# Mutating a nanobody against a YgiT-type zinc finger protein

The starting design is a 124-residue nanobody with no reliably modelled position on its target, a bacterial YgiT-type zinc finger protein. All structures and binding effects here are computed rather than measured, and may be mistaken.

Target sequence: MKHICPNCEKITNVQHIKTDEDITIKGKRINVPVEYYRCLECGGEFDDPKSNHDPLAIAYKEYRRSHATGPV

Starting nanobody: QVQLQESGGGLVQAGGSLRLSCAASEHTDSIKALGWFRQAPGKEREFVAAIYLRDDSTYYADSVKGRFTISRDNAKRTQYLQMSSLKPEDTAVYYCAAGGIGGRYTSPSGYQYWGQGTQVTVSS

Computed backbone of the complex, before any changes:
Amino acid sequence: MKHICPNCEKITNVQHIKTDEDITIKGKRINVPVEYYRCLECGGEFDDPKSNHDPLAIAYKEYRRSHATGPV
Amino acid sequence: QVQLQESGGGLVQAGGSLRLSCAASEHTDSIKALGWFRQAPGKEREFVAAIYLRDDSTYYADSVKGRFTISRDNAKRTQYLQMSSLKPEDTAVYYCAAGGIGGRYTSPSGYQYWGQGTQVTVSS
Repeated sequence: MKHICPNCEKITNVQHIKTDEDITIKGKRINVPVEYYRCLECGGEFDDPKSNHDPLAIAYKEYRRSHATGPV
Repeated sequence: QVQLQESGGGLVQAGGSLRLSCAASEHTDSIKALGWFRQAPGKEREFVAAIYLRDDSTYYADSVKGRFTISRDNAKRTQYLQMSSLKPEDTAVYYCAAGGIGGRYTSPSGYQYWGQGTQVTVSS
């Protein structure tokens, strides 16, 4: 697909990537979904600046949920 | 737990140069990017520069392109910010950061680990 690459400073061909990443919080690995682009010209990775997706906030919320003492 | 320590800040005259260093206490495979941010009094923390660990790709804020260079030495677990042609508007507390989660290298929300900050003051 085509997207402005912030490193090339022009519209380039990019790969849309949807995957999971591990984020370590207080010694615990939290696997979170992430979504970003990789420029096929320079290999640079970037997010959509209009996206509300915040992987670190998701990881923190999942960390707190996994350490809750409530019923399952 | 990754801890970051900045050094190299100080007072410099306009047109001068400084090199900031940031040492990390350990490696972790969850870090994809190293970055520098800065915050002047009464302003929000702003992106300065980042380097992506996979391929050493570099990214700069428009305000510092051509004047600042980010680099790293993986063996020493240290990143550097070489600042040249400094201007009074570069005066700020500079923070090093490590993270780059989900390709978020220009936003503080993409960085999990932060240094304490080092003051850079550029006098006219």

Each mutant is built from and compared with the template, the best design so far. Mutations are always in the nanobody, whose binding loops are CDR1, CDR2 and CDR3. Numbering is sequential along each chain.

## Ile101Glu, Gly102Ser and Ser109Asn

Where does this CDR3 mutant stand relative to the template in binding?

Prediction: Behind it. Neither design settles convincingly on the target, so contacts cannot explain the decline.

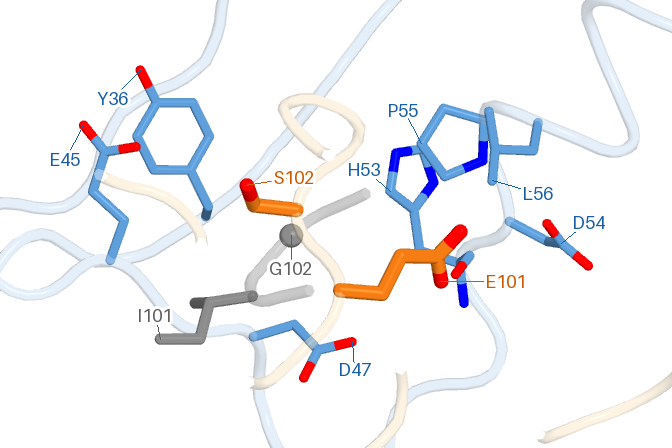
Ile101Glu and Gly102Ser, with old side chains (gray) overlaid on the new pose (orange), near target Tyr36, Asp47 and Leu56 (blue). Throughout, dashed lines are the polar contacts of just the one model drawn; the text goes by what most predictions agree on, which may be fewer bonds.

## Asp29Thr and Gly102Phe

Briefly: Asp29Thr with Gly102Phe, and binding?

Prediction: They impair it. CDR1 loses a negative charge and CDR3 trades flexible glycine for a bulky ring, but the binding position remains unresolved.

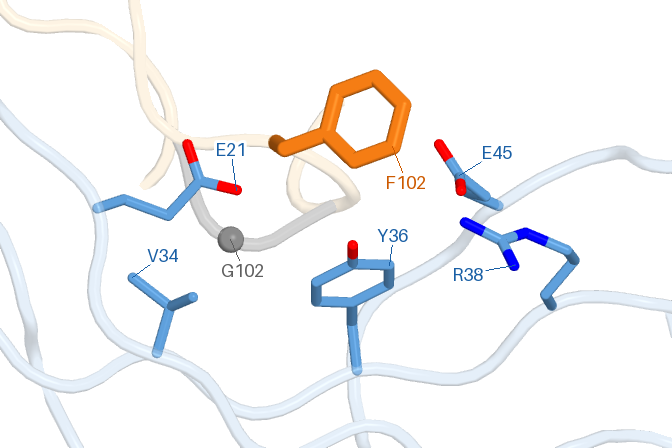
Gly102Phe with target Glu21, Val34 and Tyr36.

## Lys32Tyr and Arg104Tyr

In which direction do these two tyrosines push binding?

Prediction: Nowhere; it stays about level. Positive charges leave CDR1 and CDR3 without a clear interface emerging, and the template is kept.

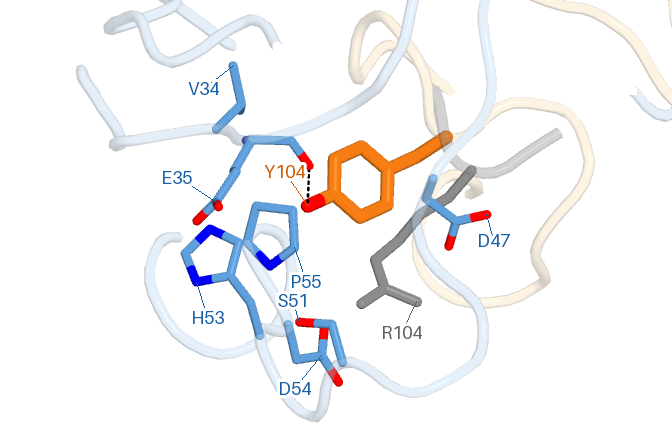
Arg104Tyr with target Asp47, His53 and Pro55.

## Arg54Asn and Tyr111Leu

Statement: this pair would impair recognition of the target. True?

Prediction: True, recognition would suffer. CDR2 loses a charge and CDR3 a ring, with no dependable contacts to show which matters.

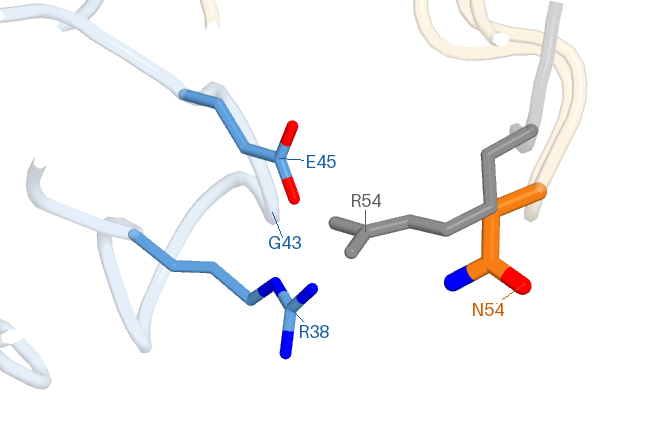
Arg54Asn with target Arg38, Gly43 and Glu45.

## Gly103Leu and Tyr111Phe

Suppose both were present. Would the nanobody become a poorer binder?

Prediction: Yes, a poorer one. Leucine restricts the CDR3 backbone and phenylalanine lacks tyrosine's hydroxyl, but the placement is too uncertain to assign a cause.

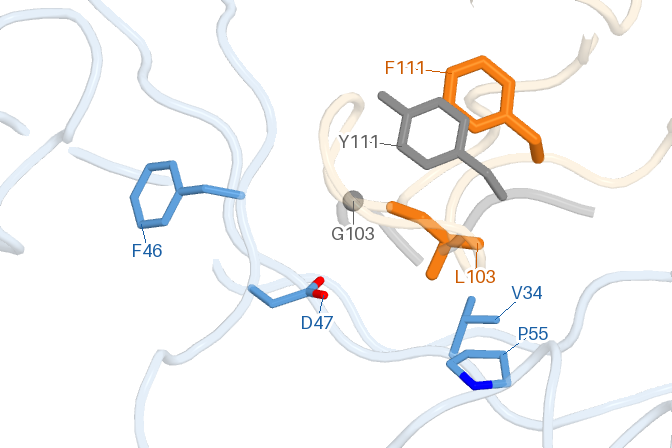
Gly103Leu and Tyr111Phe with target Val34, Phe46, Asp47 and Pro55.

## Lys32Glu and Tyr111Pro

Could you say whether this pair is favourable for binding?

Prediction: No, unfavourable. A charge is reversed in CDR1 and rigid proline enters CDR3, again without a trustworthy interface to interpret.

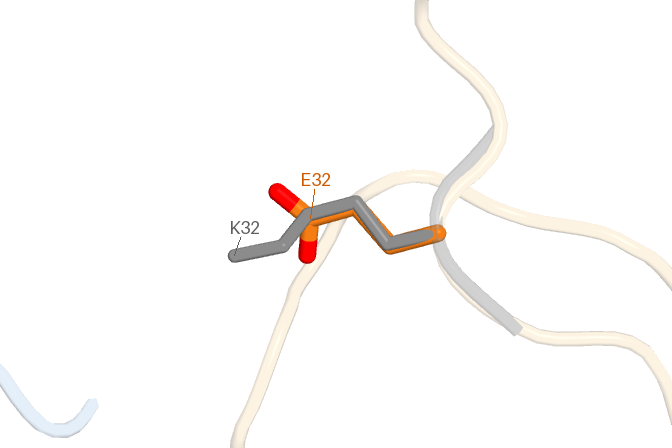
Lys32Glu, with the old binder overlaid on the new pose and no target residue close enough to draw.

## Lys32Met and Thr58Tyr

Where does this mutant stand against the template in binding?

Prediction: Behind it. CDR1 loses a charge and CDR2 gains a ring, and how either meets the target is unclear. The starting design remains the template.

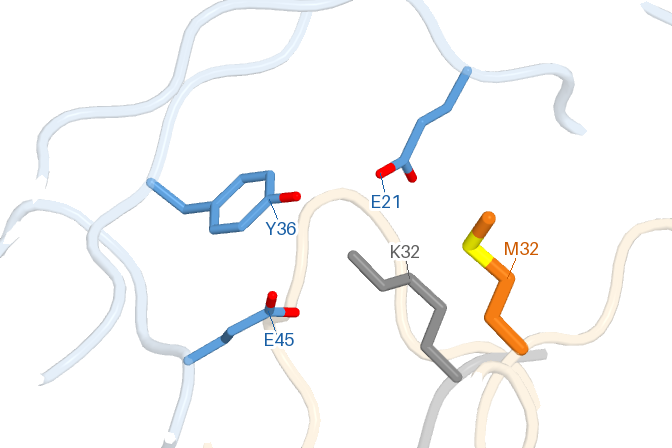
Lys32Met with target Glu21, Tyr36 and Glu45.

## Ser30Thr and Tyr59Phe

Briefly: what do Ser30Thr and Tyr59Phe do to binding?

Prediction: They improve it, and both are carried forward. The nanobody now takes a well-defined position. Thr30 in CDR1 rests against target Asp22 and hydrogen-bonds to target Thr24, while Phe59 in CDR2 lies against target Asn7, Gly43 and Gly44.

Threonine keeps serine's hydroxyl and adds a methyl group for packing. Glycines leave the target backbone exposed, which may suit a flat, nonpolar ring. Either mutation, or both, could account for the gain.

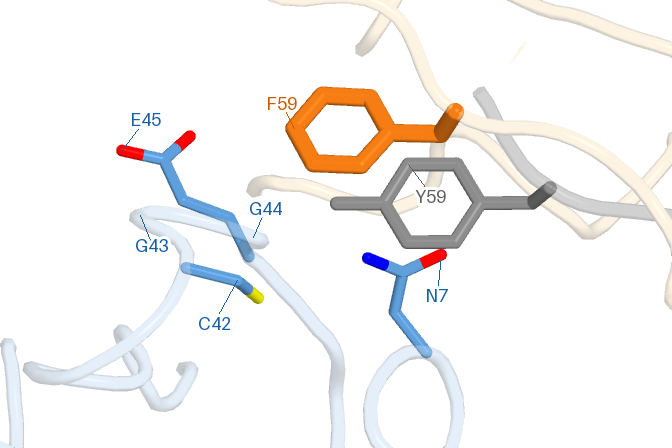
Tyr59Phe with target Asn7, Cys42, Gly43 and Gly44.

## Thr30Ile and Arg104Glu

In which direction does this pair push binding?

Prediction: Sharply downward, and the defined pose is lost. In the template, Arg104 in CDR3 forms a salt bridge with target Asp47, leans on target Pro55 and hydrogen-bonds to the backbone of target His53. Glutamate would probably repel Asp47, and isoleucine lacks the hydroxyl that Thr30 offers target Thr24. Both losses may contribute.

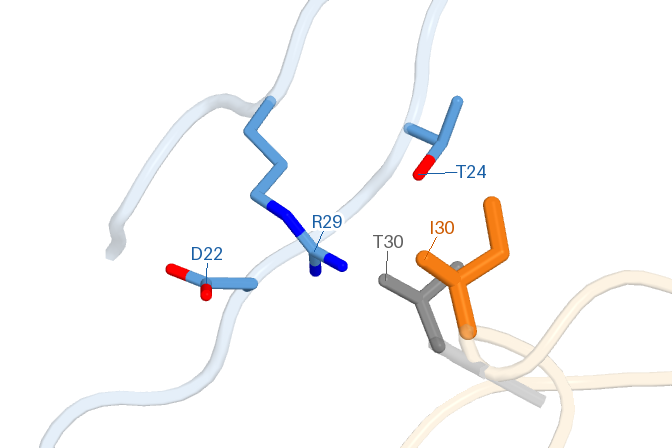
Thr30Ile overlaid on the earlier pose, with target Asp22, Thr24 and Arg29.

## Ile101Trp and Gln112His

Statement: these CDR3 mutations would impair recognition. True?

Prediction: True, and severely, with no clear placement left. Ile101 sits against a nonpolar patch of target Ile23, Pro55 and Leu56, while Gln112 touches Leu56 and hydrogen-bonds to the target Thr24 backbone. Tryptophan may be too large for the patch, and histidine may not reproduce glutamine's reach.

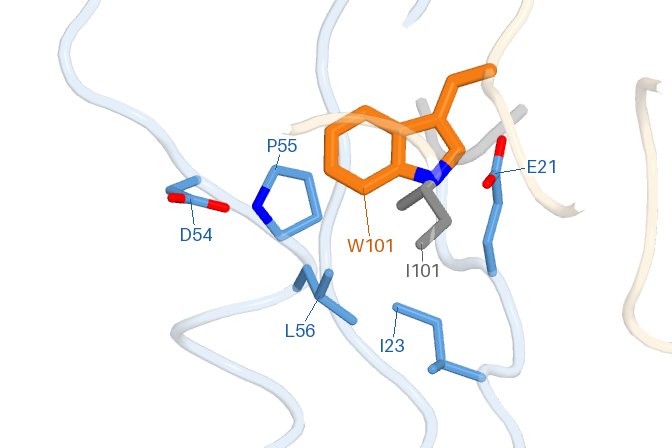
Ile101Trp overlaid on the earlier pose, with target Ile23, Pro55 and Leu56.

## Ile101Tyr and Tyr111Met

Suppose these two were present. Would the nanobody be a poorer binder?

Prediction: No, a better one, and it becomes the template. Tyr101 keeps contact with target Ile23 but not Pro55 or Leu56, and Met111 only grazes target Leu56, as tyrosine did. The binder also loses Gly103's backbone hydrogen bond to target Phe46 and Tyr105's packing against target Gly44. These contacts do not explain the gain.

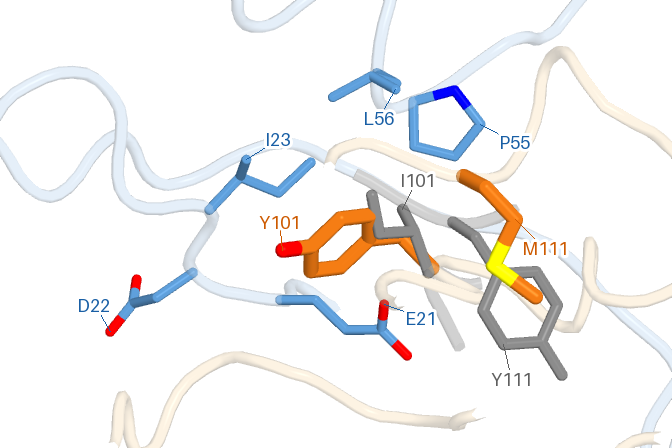
Ile101Tyr and Tyr111Met with target Ile23, Pro55 and Leu56.

## Arg54Phe and Tyr113Thr

Could you tell me whether these mutations favour binding?

Prediction: No, they are highly unfavourable, and the pose becomes uncertain. Arg54 in CDR2 makes a salt bridge with target Glu45, despite lying near the positive target Arg38. Phenylalanine cannot replace that pairing. Tyr113 only brushes target Thr24, so the lost bridge is the likelier cause, though it is not tested alone.

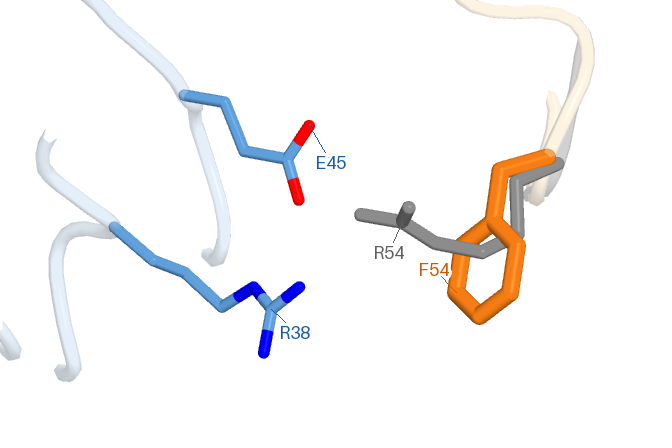
Arg54Phe overlaid on the earlier pose, with target Arg38 and Glu45.

## Tyr52Asn and Tyr101Lys

Where does this mutant stand relative to the template in binding?

Prediction: Far behind, with no settled position. In the template, Tyr52 lies against target Glu45 and Tyr101 against target Ile23. Asparagine offers less packing surface, and lysine would bring a charge to a nonpolar patch, where shedding its surrounding water is probably costly.

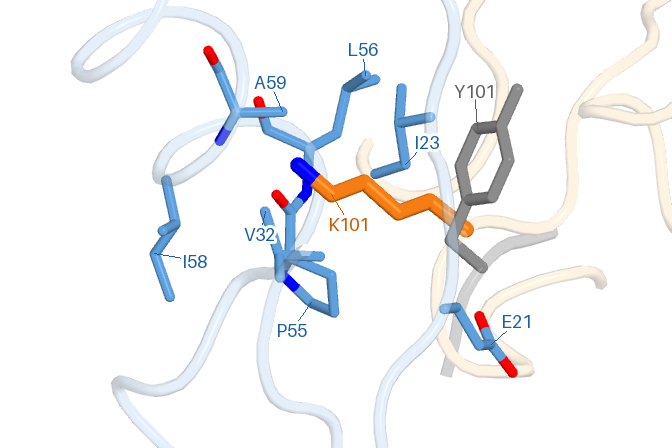
Tyr101Lys overlaid on the earlier pose, with target Ile23, Pro55 and Leu56.

## Tyr52Leu and Arg54Lys

Briefly: these CDR2 mutations, and binding?

Prediction: They improve it, and both join the template. Leu52 only skims target Gly43 and Glu45, whereas tyrosine pressed against Glu45. Lys54 preserves the salt bridge to Glu45 and stays near target Arg38. Keeping the charge may explain why lysine is tolerated, but the contacts offer no clear reason for an improvement.

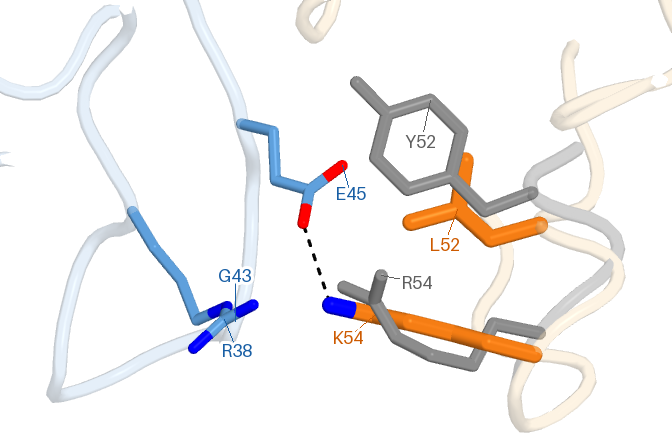
Arg54Lys and Tyr52Leu with target Arg38, Gly43 and Glu45.

## Thr30Ser and Arg104Ala

Which way do these smaller side chains push binding?

Prediction: Steeply downward. Ser30 retains the hydrogen bond to target Thr24 but loses the packing against target Asp22. Ala104 hardly reaches target Asp47, giving up the salt bridge and arginine's contacts with target Pro55 and His53. Binder Tyr113 also loses the hydrogen bond it makes to the Thr24 backbone in the current template. Position 104 loses the most and plausibly dominates, although the mutations are not separated.

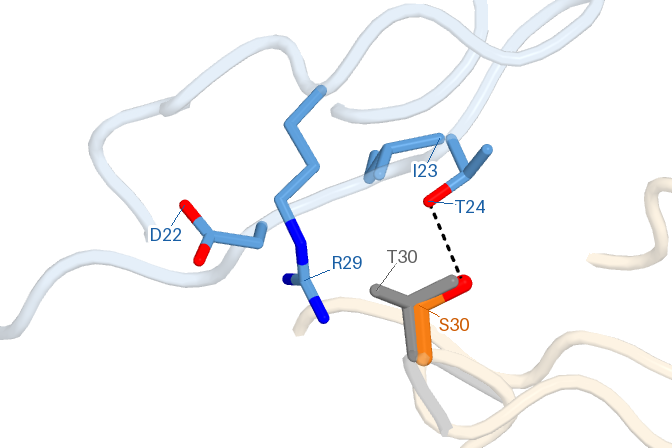
Thr30Ser with target Asp22, Thr24 and Arg29.

## Tyr101Arg, Gly102Arg and Tyr113Ile

Statement: this CDR3 trio would impair recognition. True?

Prediction: True, by a wide margin, and the nanobody can no longer be placed reliably. In the template, Tyr101 now meets both target Ile23 and Leu56, the Gly102 backbone hydrogen-bonds to target Glu21, and Tyr113 bonds to the target Thr24 backbone. The arginines may crowd the loop and put charge against nonpolar surface, while isoleucine's side chain cannot hydrogen-bond.

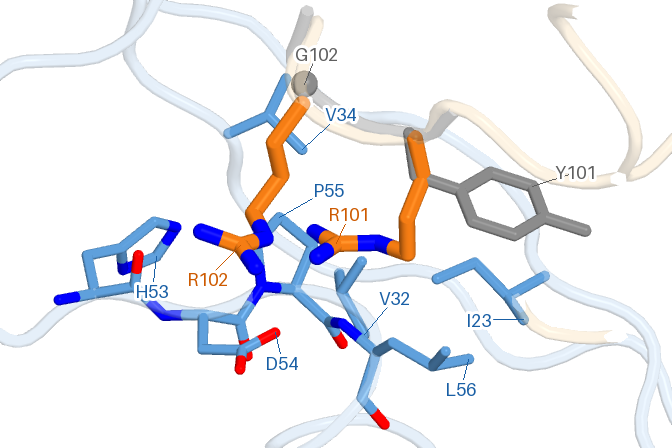
Tyr101Arg and Gly102Arg overlaid on the earlier pose, with target Ile23, Val34 and Leu56.

## Asp29Gln, Lys54Arg and Tyr113Glu

Suppose all three were present. Would the nanobody become a poorer binder?

Prediction: No, a better one, and all three are kept. Restored Arg54 holds the salt bridge to target Glu45 and also lies against target Arg38, as flat arginine groups can despite their like charges. Binder Leu52 now packs against Glu45 too. Gln29, however, gives up aspartate's salt bridge to target Arg29 for a glancing contact, and Glu113 loses the bond to target Thr24 without finding a steady partner. Closer CDR2 packing may outweigh those losses.

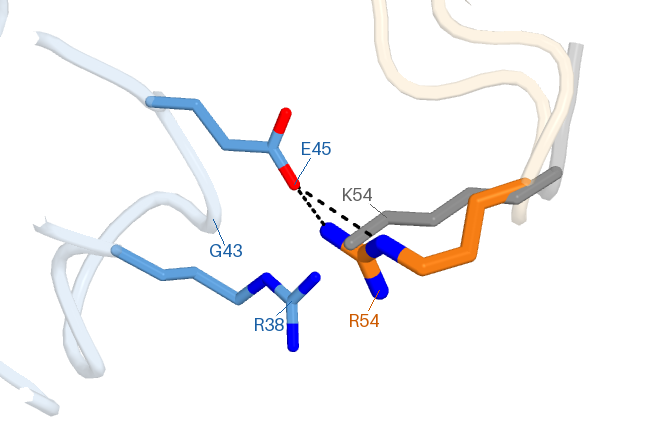
Lys54Arg with target Arg38, Gly43 and Glu45.

## The best design and what the target wants

That last mutant is the best overall, predicted to bind far better than the start and with a confidently modelled interface. It carries Asp29Gln, Ser30Thr, Tyr52Leu, Tyr59Phe, Ile101Tyr, Tyr111Met and Tyr113Glu.

Final nanobody: QVQLQESGGGLVQAGGSLRLSCAASEHTQTIKALGWFRQAPGKEREFVAAILLRDDSTFYADSVKGRFTISRDNAKRTQYLQMSSLKPEDTAVYYCAAGGYGGRYTSPSGMQEWGQGTQVTVSS

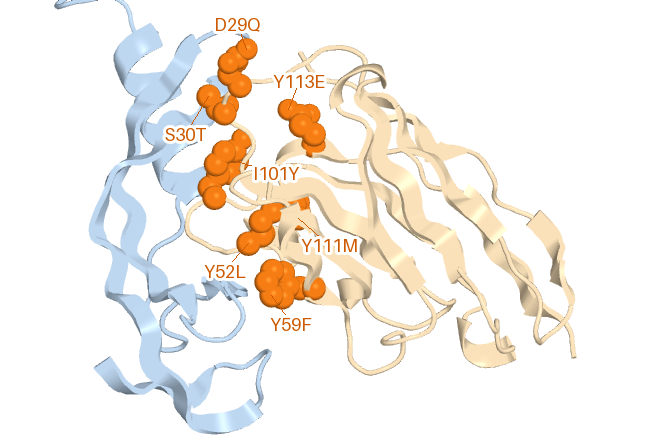
The final complex, with the target pale blue, the binder pale orange and side chains that differ from the start as orange spheres.

Because the mutations come in groups, the preferences at single positions are inferences. The predictions favour threonine at binder position 30, for packing and hydrogen bonding along the target strand at Asp22 and Thr24, and phenylalanine at 59, against target Asn7, Cys42, Gly43 and Gly44. They favour positive charges facing two target acids: arginine or lysine at 54 for Glu45, with Leu52 packing alongside, and arginine at 104 for Asp47.

At 101, an uncharged side chain such as tyrosine or isoleucine appears to suit target Ile23 and Leu56. Binder Gly102, Tyr105 and Gln112 add hydrogen bonds to target Glu21, Glu45 and Thr24, respectively.

The predictions argue against removing the positive charge at 54 or 104, putting a charge or tryptophan at 101, replacing Gly102 or Gln112, and giving up either the hydroxyl or the methyl group of Thr30.